Student: Which surface does this antibody Fv cover on its target, a RING-type E3 ubiquitin transferase from Halteria grandinella?

The target sequence is: MDDTSSQGTPAWVQRCSIISKYVKIGEEDVACAICYAAFKDGEDTSTLKCKHQFHPDCVKEWFKKKAICPVCRASARY

The starting design is: VH: EVKLLESGGGLVKPGGSLKLSCTASGIFIRMLEMSWVRQIPEKRLEWVASINHDSKLYYPDSVAGRFTISRDNVRNILYLQMSSLRSEDTALYYCARGIFRDYWGQGTLVTVSS VL: DIVMTQAAFSNPVTLGTSASISCRSTKSVENSDGDEWFYWYLQKPGQSPQLLIYQADVLASGVPNRFSSSGSGTDFTLRISRVEAEDVGVYYCAQTVELPLTFGGGTKLEIK

A model of the two together, with the target as the first chain:
Amino acid sequence: MDDTSSQGTPAWVQRCSIISKYVKIGEEDVACAICYAAFKDGEDTSTLKCKHQFHPDCVKEWFKKKAICPVCRASARY
Amino acid sequence: EVKLLESGGGLVKPGGSLKLSCTASGIFIRMLEMSWVRQIPEKRLEWVASINHDSKLYYPDSVAGRFTISRDNVRNILYLQMSSLRSEDTALYYCARGIFRDYWGQGTLVTVSS
Amino acid sequence: DIVMTQAAFSNPVTLGTSASISCRSTKSVENSDGDEWFYWYLQKPGQSPQLLIYQADVLASGVPNRFSSSGSGTDFTLRISRVEAEDVGVYYCAQTVELPLTFGGGTKLEIK
């Protein structure tokens, strides 16, 4: 079920995030709150309306179930 | 591997104070909601404190004004400062990660007894 | 406060059969967006609680699909198909729709 966004993921989830390159600022690691792995400088991240960042594949899999940010509880819908 | 390790529990008299620690590894707690939940022996679980991703603090009335949750994001340690302890605060204290509390430490025992 | 009520014991079950555990809340656990902030946790003997189900019916990572939850609003049932020995423990329901966060008193699952 890794890449079934058109069939297993509501279309609104796909539209509710922006993919961009991660830019590390300072010494603190920022990590995906789904897999807990730190982002590497320059890798793709998916950013939700609430501004929290995840790996694109992690958020895709997470939102197959519910449209809730795992960091802040905000609805990922518009 | 995620690990949450609580410490700092012990025996204390009523009216006393303790500071609990939860040392985290495998995750960065500064980005997560973190909670303390206690389990009173042979009774239900009771939520005690949360610090959200914005570092806002939440407490039930039973501990408000007596307990303070905080964290050290550099050392990756969550704290619970307890004061004015009462016998009903006797419990095993867990830290738990995230808005769903999907991972819990093993707990540290606080006993409040004269 | 929302009170979560569970029976203290389930009927003892035979290994390989189904078990059901009920939870009732004094208020709906559904928020204004229609999301149900309801959970099941399992505490196995000598262990910390572990999350089984969140958002009323979503299996937590690593939880086998023989666990499921049904119901809505104020009444929820955890169902365990093909009960295994490792399922022994106390099952807690919980809500986070409003503060304070509250847990049920727990239901102990026993094997015959």
């Amino acid at each position: 079920m890794d890449d079934t966004s058109s069939q297993g993921t509501p279309a609104w989830v796909q539209r509710c995030s922006i993919i961009s390159k991660y830019v590390k600022i300072g010494e603190e690691d920022v990590a995906c709150a789904i897999c807990y792995a730190a982002f590497k400088d320059g890798e793709d991240t998916s950013t939700l309306k609430c501004k929290h960042q995840f790996h694109p594949d992690c958020v895709k899999e997470w939102f197959k179930k519910k449209a809730i940010c795992p960091v802040c509880r905000a609805s990922a819908r518009y | 591997e995620v690990k949450l390790l609580e410490s700092g529990g012990g025996l204390v008299k009523p009216g006393g104070s303790l500071k609990l620690s939860c040392t985290a590894s495998g995750i960065f707690i500064r980005m997560l909601e973190m909670s303390w939940v206690r389990q009173i022996p042979e009774k239900r679980l009771e939520w005690v404190a949360s610090i959200n991703h914005d570092s806002k603090l939440y407490y039930p009335d039973s501990v408000a004004g007596r307990f303070t949750i905080s964290r050290d994001n550099v050392r990756n340690i969550l704290y619970l400062q307890m004061s004015s302890l009462r016998s009903e605060d006797t419990a095993l204290y867990y830290c738990a990660r995230g808005i769903f509390r999907d991972y819990w430490g093993q707990g540290t025992l606080v006993t409040v007894s004269s | 406060d929302i009170v979560m009520t569970q029976a203290a014991f389930s009927n003892p079950v035979t290994l390989g059969t189904s078990a059901s555990i009920s939870c009732r809340s004094t208020k709906s656990v559904e928020n204004s967006d229609g999301d149900e902030w309801f959970y099941w946790y399992l505490q196995k003997p000598g262990q910390s609680p572990q999350l089984l189900i969140y958002q009323a019916d979503v299996l937590a990572s690593g939880v086998p699909n023989r666990f499921s939850s049904s119901g809505s609003g104020t009444d929820f049932t955890l169902r365990i198909s093909r009960v295994e020995a490792e399922d022994v423990g106390v099952y807690y329901c919980a809500q986070t729709v409003e503060l304070p966060l509250t847990f049920g008193g727990g239901t102990k699952l026993e094997i015959k």

Tutor: With each chain numbered sequentially, not by an antibody scheme, heavy CDR-H1 lies along the target's loop residues E28 to A31 and Y36. The other heavy loops and the light chain cover the target's strand residue H52, helical W62 and K65, and a loop stretch from K66 to R73. All structures and binding outcomes here are computed predictions, not measurements.

Student: The first round is heavy L32W in CDR-H1, where leucine rests against target Y36. Is that an upgrade or a downgrade?

Tutor: A predicted downgrade, so leucine stays. The variant cannot be placed reliably on the target, which leaves no contacts to interpret. Tryptophan's double ring may be too bulky here.

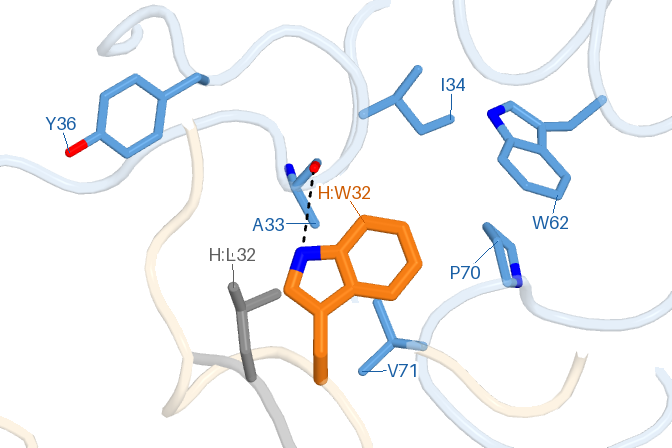
Heavy L32W, with the old side chain gray, the new one orange, and target residues including A33, Y36 and P70 blue. Each close-up shows one of several predicted models, with close polar atoms joined by dashes; the text counts only contacts that most of the models share.

Student: Heavy M31, next door, leans on target V30 and A31. Following M31Q, how does the binder compare with the incumbent?

Tutor: It is predicted to bind better, and M31Q is carried forward. Glutamine hydrogen-bonds to the backbone of target A31. An amide probably suits this loop because it can pair with backbone groups that methionine merely covers.

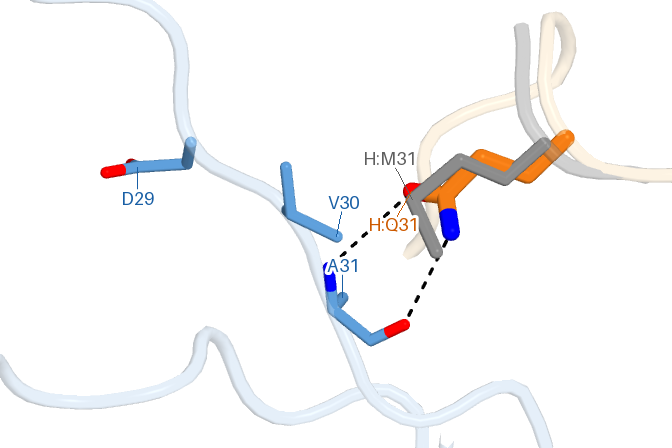
Heavy M31Q beside target D29, V30 and A31.

Student: Heavy R97 in CDR-H3 lies against target Y36 and hydrogen-bonds to it. Does R97L do anything to binding at all?

Tutor: Yes, it weakens predicted binding. Leucine still touches Y36 but cannot make the hydrogen bond. Heavy V2, L32 and I99 gain contacts, while heavy F28 leaves target A31 and light D57 loses its salt bridge to target K66. The lost polar interactions may outweigh the gains.

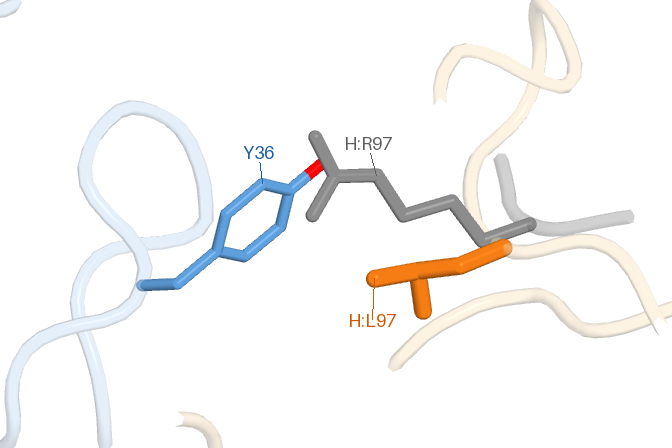
Heavy R97L beside target Y36.

Student: Heavy D102, also in CDR-H3, only grazes target Y36. Does D102I hurt or help?

Tutor: It hurts badly in the prediction, and no dependable binding arrangement emerges. So faint a contact doesn't explain the loss. Perhaps aspartate supports the loop's shape in a way isoleucine cannot.

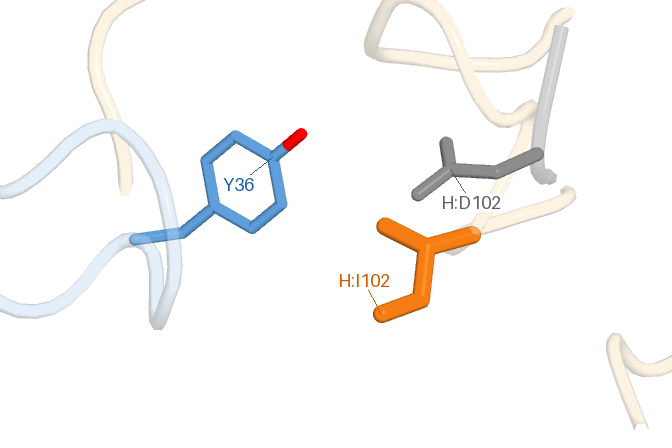
Heavy D102I with target Y36.

Student: Heavy I99 in CDR-H3 sits against target P70 and R73. Is I99D an upgrade or a downgrade?

Tutor: A large predicted downgrade, with the binder's position left uncertain. An acid near R73 might look attractive, but isoleucine probably supplies nonpolar packing against the proline ring and the arginine's stem. Burying a charge there could be costly.

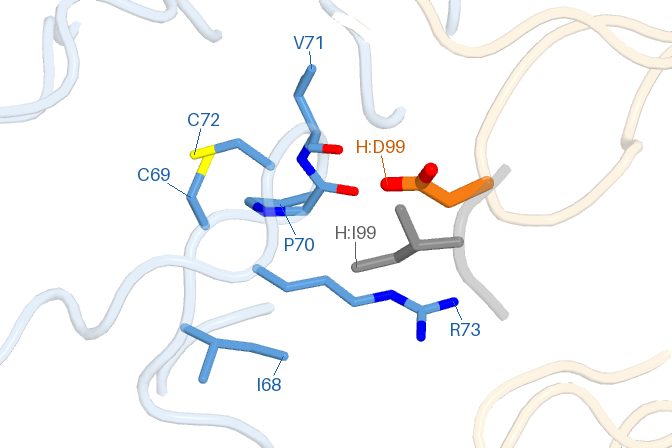
Heavy I99D beside the target stretch from I68 to R73.

Student: Heavy Q31 has that hydrogen bond to the target's A31 backbone. After Q31D, how does the binder compare with the incumbent?

Tutor: It is expected to bind worse. Aspartate loses the bond and only brushes target V71. It is shorter and lacks glutamine's donor group, and either difference could matter.

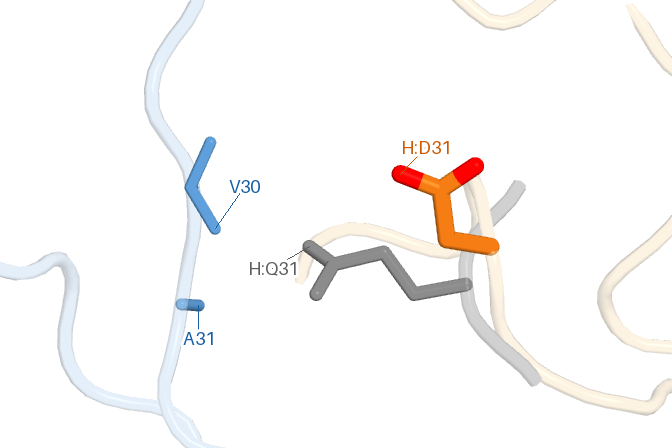
Heavy Q31D with target V30 and A31.

Student: Back at heavy D102, with its faint touch on target Y36, does D102N affect binding?

Tutor: Yes, it greatly weakens predicted binding, and the complex has no trustworthy geometry. Asparagine is nearly the same size as aspartate but neutral, which suggests that the charge matters.

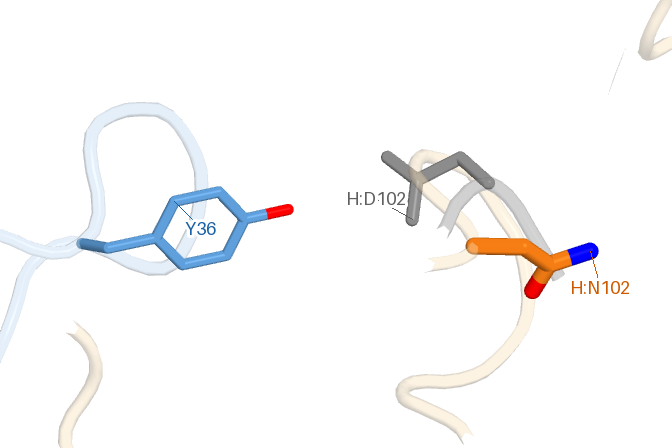
Heavy D102N near target Y36.

Student: Tell me whether heavy D102E, replacing the same aspartate at the edge of target Y36, hurts or helps.

Tutor: It hurts modelled binding. Glutamate makes no lasting target contact. Heavy F28 trades target D29 for Y36, while heavy L32 loses its packing against Y36 and heavy R97 its hydrogen bond to it. Keeping the charge seems to limit the damage, but the extra length may disturb the neighbours.

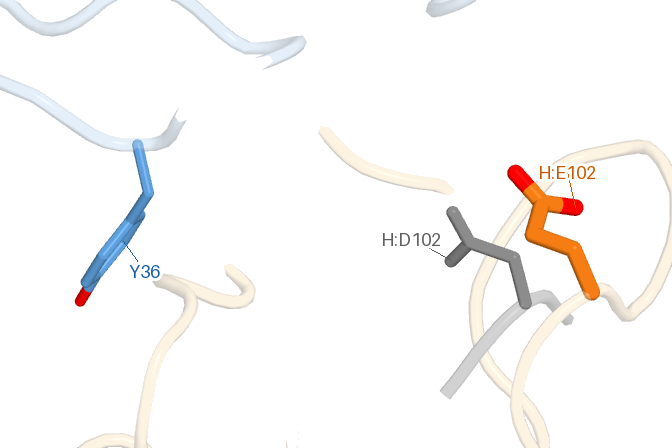
Heavy D102E alongside target Y36.

Student: Light D35 in CDR-L1 skims target I68 and R77. Is D35Y a step up or down?

Tutor: A step down, by prediction, although tyrosine settles against target K66 and I68. The new contacts don't explain that. Possibly a negative charge suits the neighbourhood of target K66 and R77 better than a ring does.

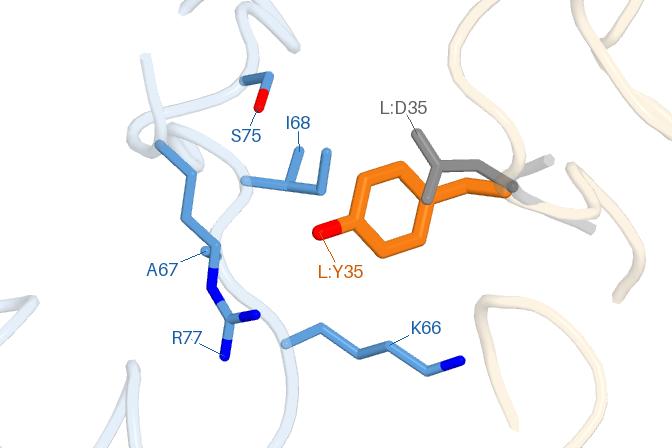
Light D35Y among target residues including K66, I68 and R77.

Student: Heavy Q31L again replaces the glutamine bonded to the target's A31 backbone. How does it compare with the incumbent?

Tutor: Its computed binding is worse. Leucine touches A31 but has no side-chain group for hydrogen bonding. With methionine, aspartate and leucine all behind glutamine, that bond looks like the useful feature.

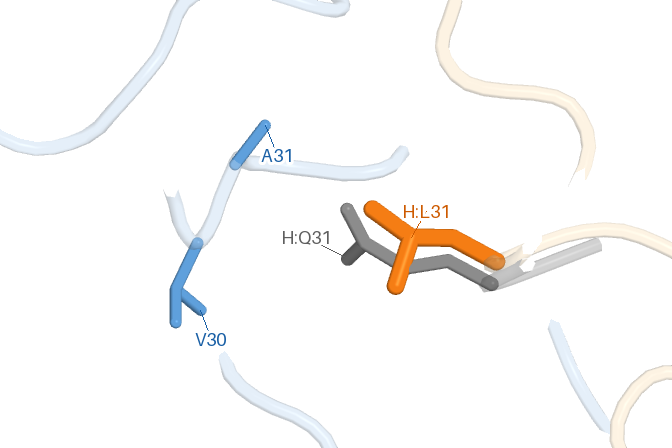
Heavy Q31L next to target V30 and A31.

Student: Heavy L32 still rests on target Y36. Does L32Y do anything to binding?

Tutor: Yes, it is predicted to weaken it. Tyrosine packs against target A33 and Y36 and hydrogen-bonds to the A33 backbone. Elsewhere, target R73 gains a backbone hydrogen bond with light T96 but loses its salt bridge to heavy E33. Accommodating the hydroxyl may shift the interface unfavorably, though the contacts don't settle it.

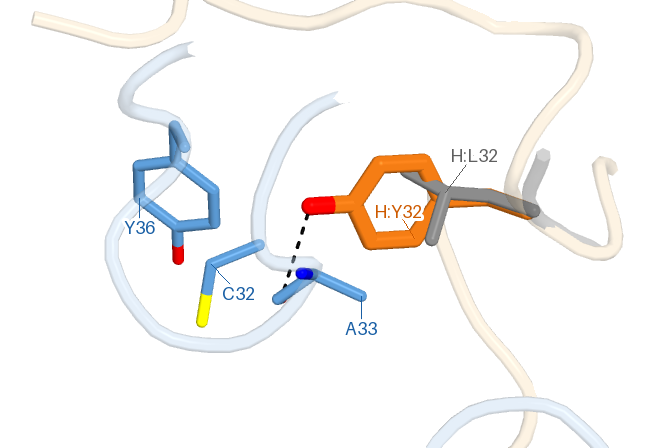
Heavy L32Y with target C32, A33 and Y36.

Student: Heavy F28 in CDR-H1 covers target D29 and A31. Does F28N help or hurt?

Tutor: It hurts predicted binding, and no reliable placement is found. A small polar amide probably cannot replace the broad surface that the ring lays against this loop.

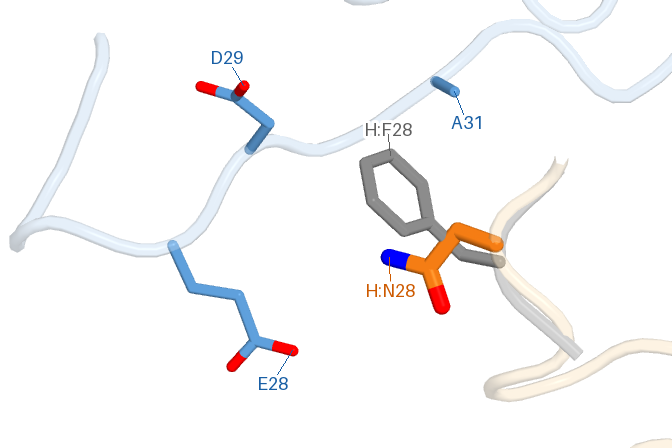
Heavy F28N beside target E28, D29 and A31.

Student: Heavy D102F puts a ring where aspartate just reaches target Y36. Upgrade or downgrade?

Tutor: A large downgrade in the prediction, with no credible arrangement to inspect. Isoleucine, asparagine and phenylalanine all remove the charge and all do severe damage, which points to a need for the carboxylate.

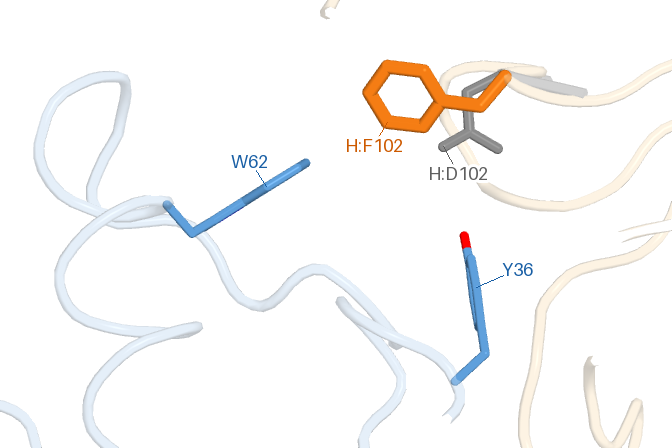
Heavy D102F with target Y36 and W62.

Student: Heavy R97 both touches and hydrogen-bonds to target Y36. Following R97K, how does the binder stand against the incumbent?

Tutor: It is predicted to bind better, so R97K joins M31Q. Lysine keeps both interactions, and heavy V2 in the framework now meets Y36 too. Leucine also brings V2 in, so that contact alone is unlikely to be the reason. Lysine may make room while preserving the charge and hydrogen bond.

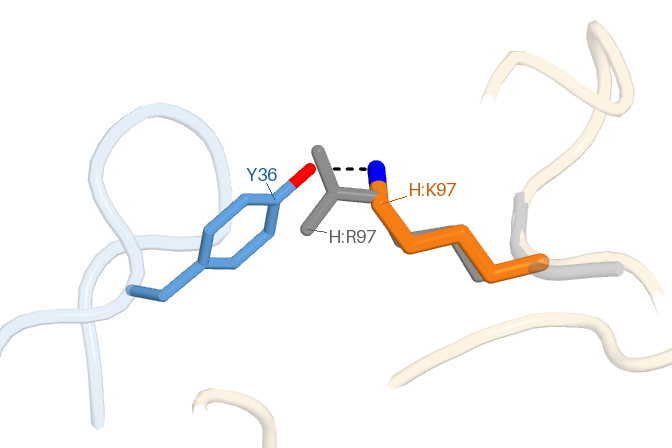
Heavy R97K next to target Y36.

Student: In this incumbent, heavy L32 only brushes target A33 and Y36. Does L32F change binding at all?

Tutor: Yes, it strengthens predicted binding and is kept. Phenylalanine packs against both residues, and heavy R101 no longer sits close to the like-charged target R73. A plain ring plausibly fills the space without tryptophan's bulk or tyrosine's hydroxyl, and reduced repulsion may contribute.

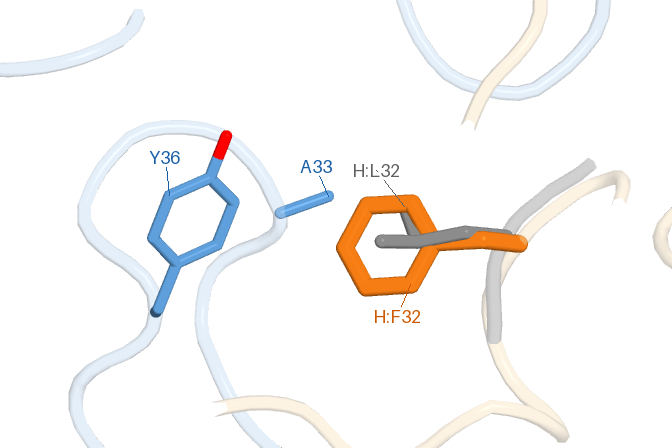
Heavy L32F beside target A33 and Y36.

Student: Which design is best overall?

Tutor: Heavy M31Q/L32F/R97K, with the light chain unchanged. It is predicted to bind far better than the start, with moderate confidence in the modelled interface.

Its sequence is: VH: EVKLLESGGGLVKPGGSLKLSCTASGIFIRQFEMSWVRQIPEKRLEWVASINHDSKLYYPDSVAGRFTISRDNVRNILYLQMSSLRSEDTALYYCAKGIFRDYWGQGTLVTVSS VL: DIVMTQAAFSNPVTLGTSASISCRSTKSVENSDGDEWFYWYLQKPGQSPQLLIYQADVLASGVPNRFSSSGSGTDFTLRISRVEAEDVGVYYCAQTVELPLTFGGGTKLEIK

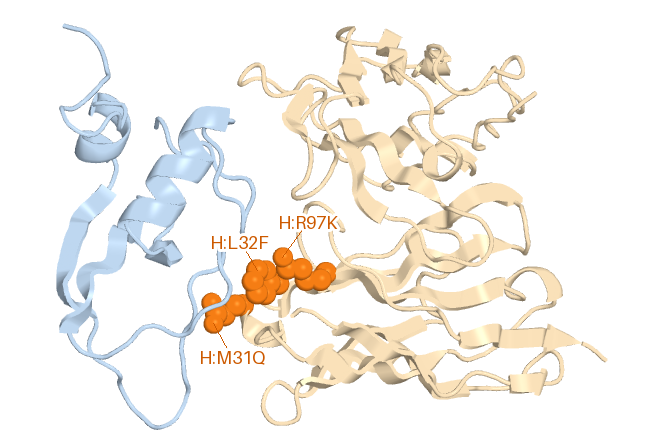
The whole final complex, with the target pale blue, the binder pale orange, and the side chains of heavy M31Q/L32F/R97K as orange spheres.

Student: So what does this target want from a binder?

Tutor: The predictions favor surrounding target Y36 with both packing and hydrogen bonds. That means phenylalanine at heavy 32, lysine at heavy 97 and aspartate at heavy 102, which hydrogen-bonds to Y36 in the final model. Heavy V2, I27 and Y103 complete the enclosure. Along target D29 to A31, they favor a ring at heavy 28 and a glutamine that reaches the backbone from heavy 31. Against target P70, V71 and R73, they favor keeping nonpolar heavy I99.

Other contacts are untested by substitution. Heavy R30 and light D57 form salt bridges with target E28 and K66 respectively, heavy F100 and light Y54 meet target W62, heavy H53 lies against target H52, V71 and C72, and light W37 and T96 engage target R73.

Above all, the predictions argue against removing the charge at heavy 102 or putting aspartate at heavy 99. They also disfavor a longer acid at heavy 102, tryptophan or tyrosine at heavy 32, tyrosine at light 35, and giving up the hydrogen bonds at heavy 31 and 97 for packing alone.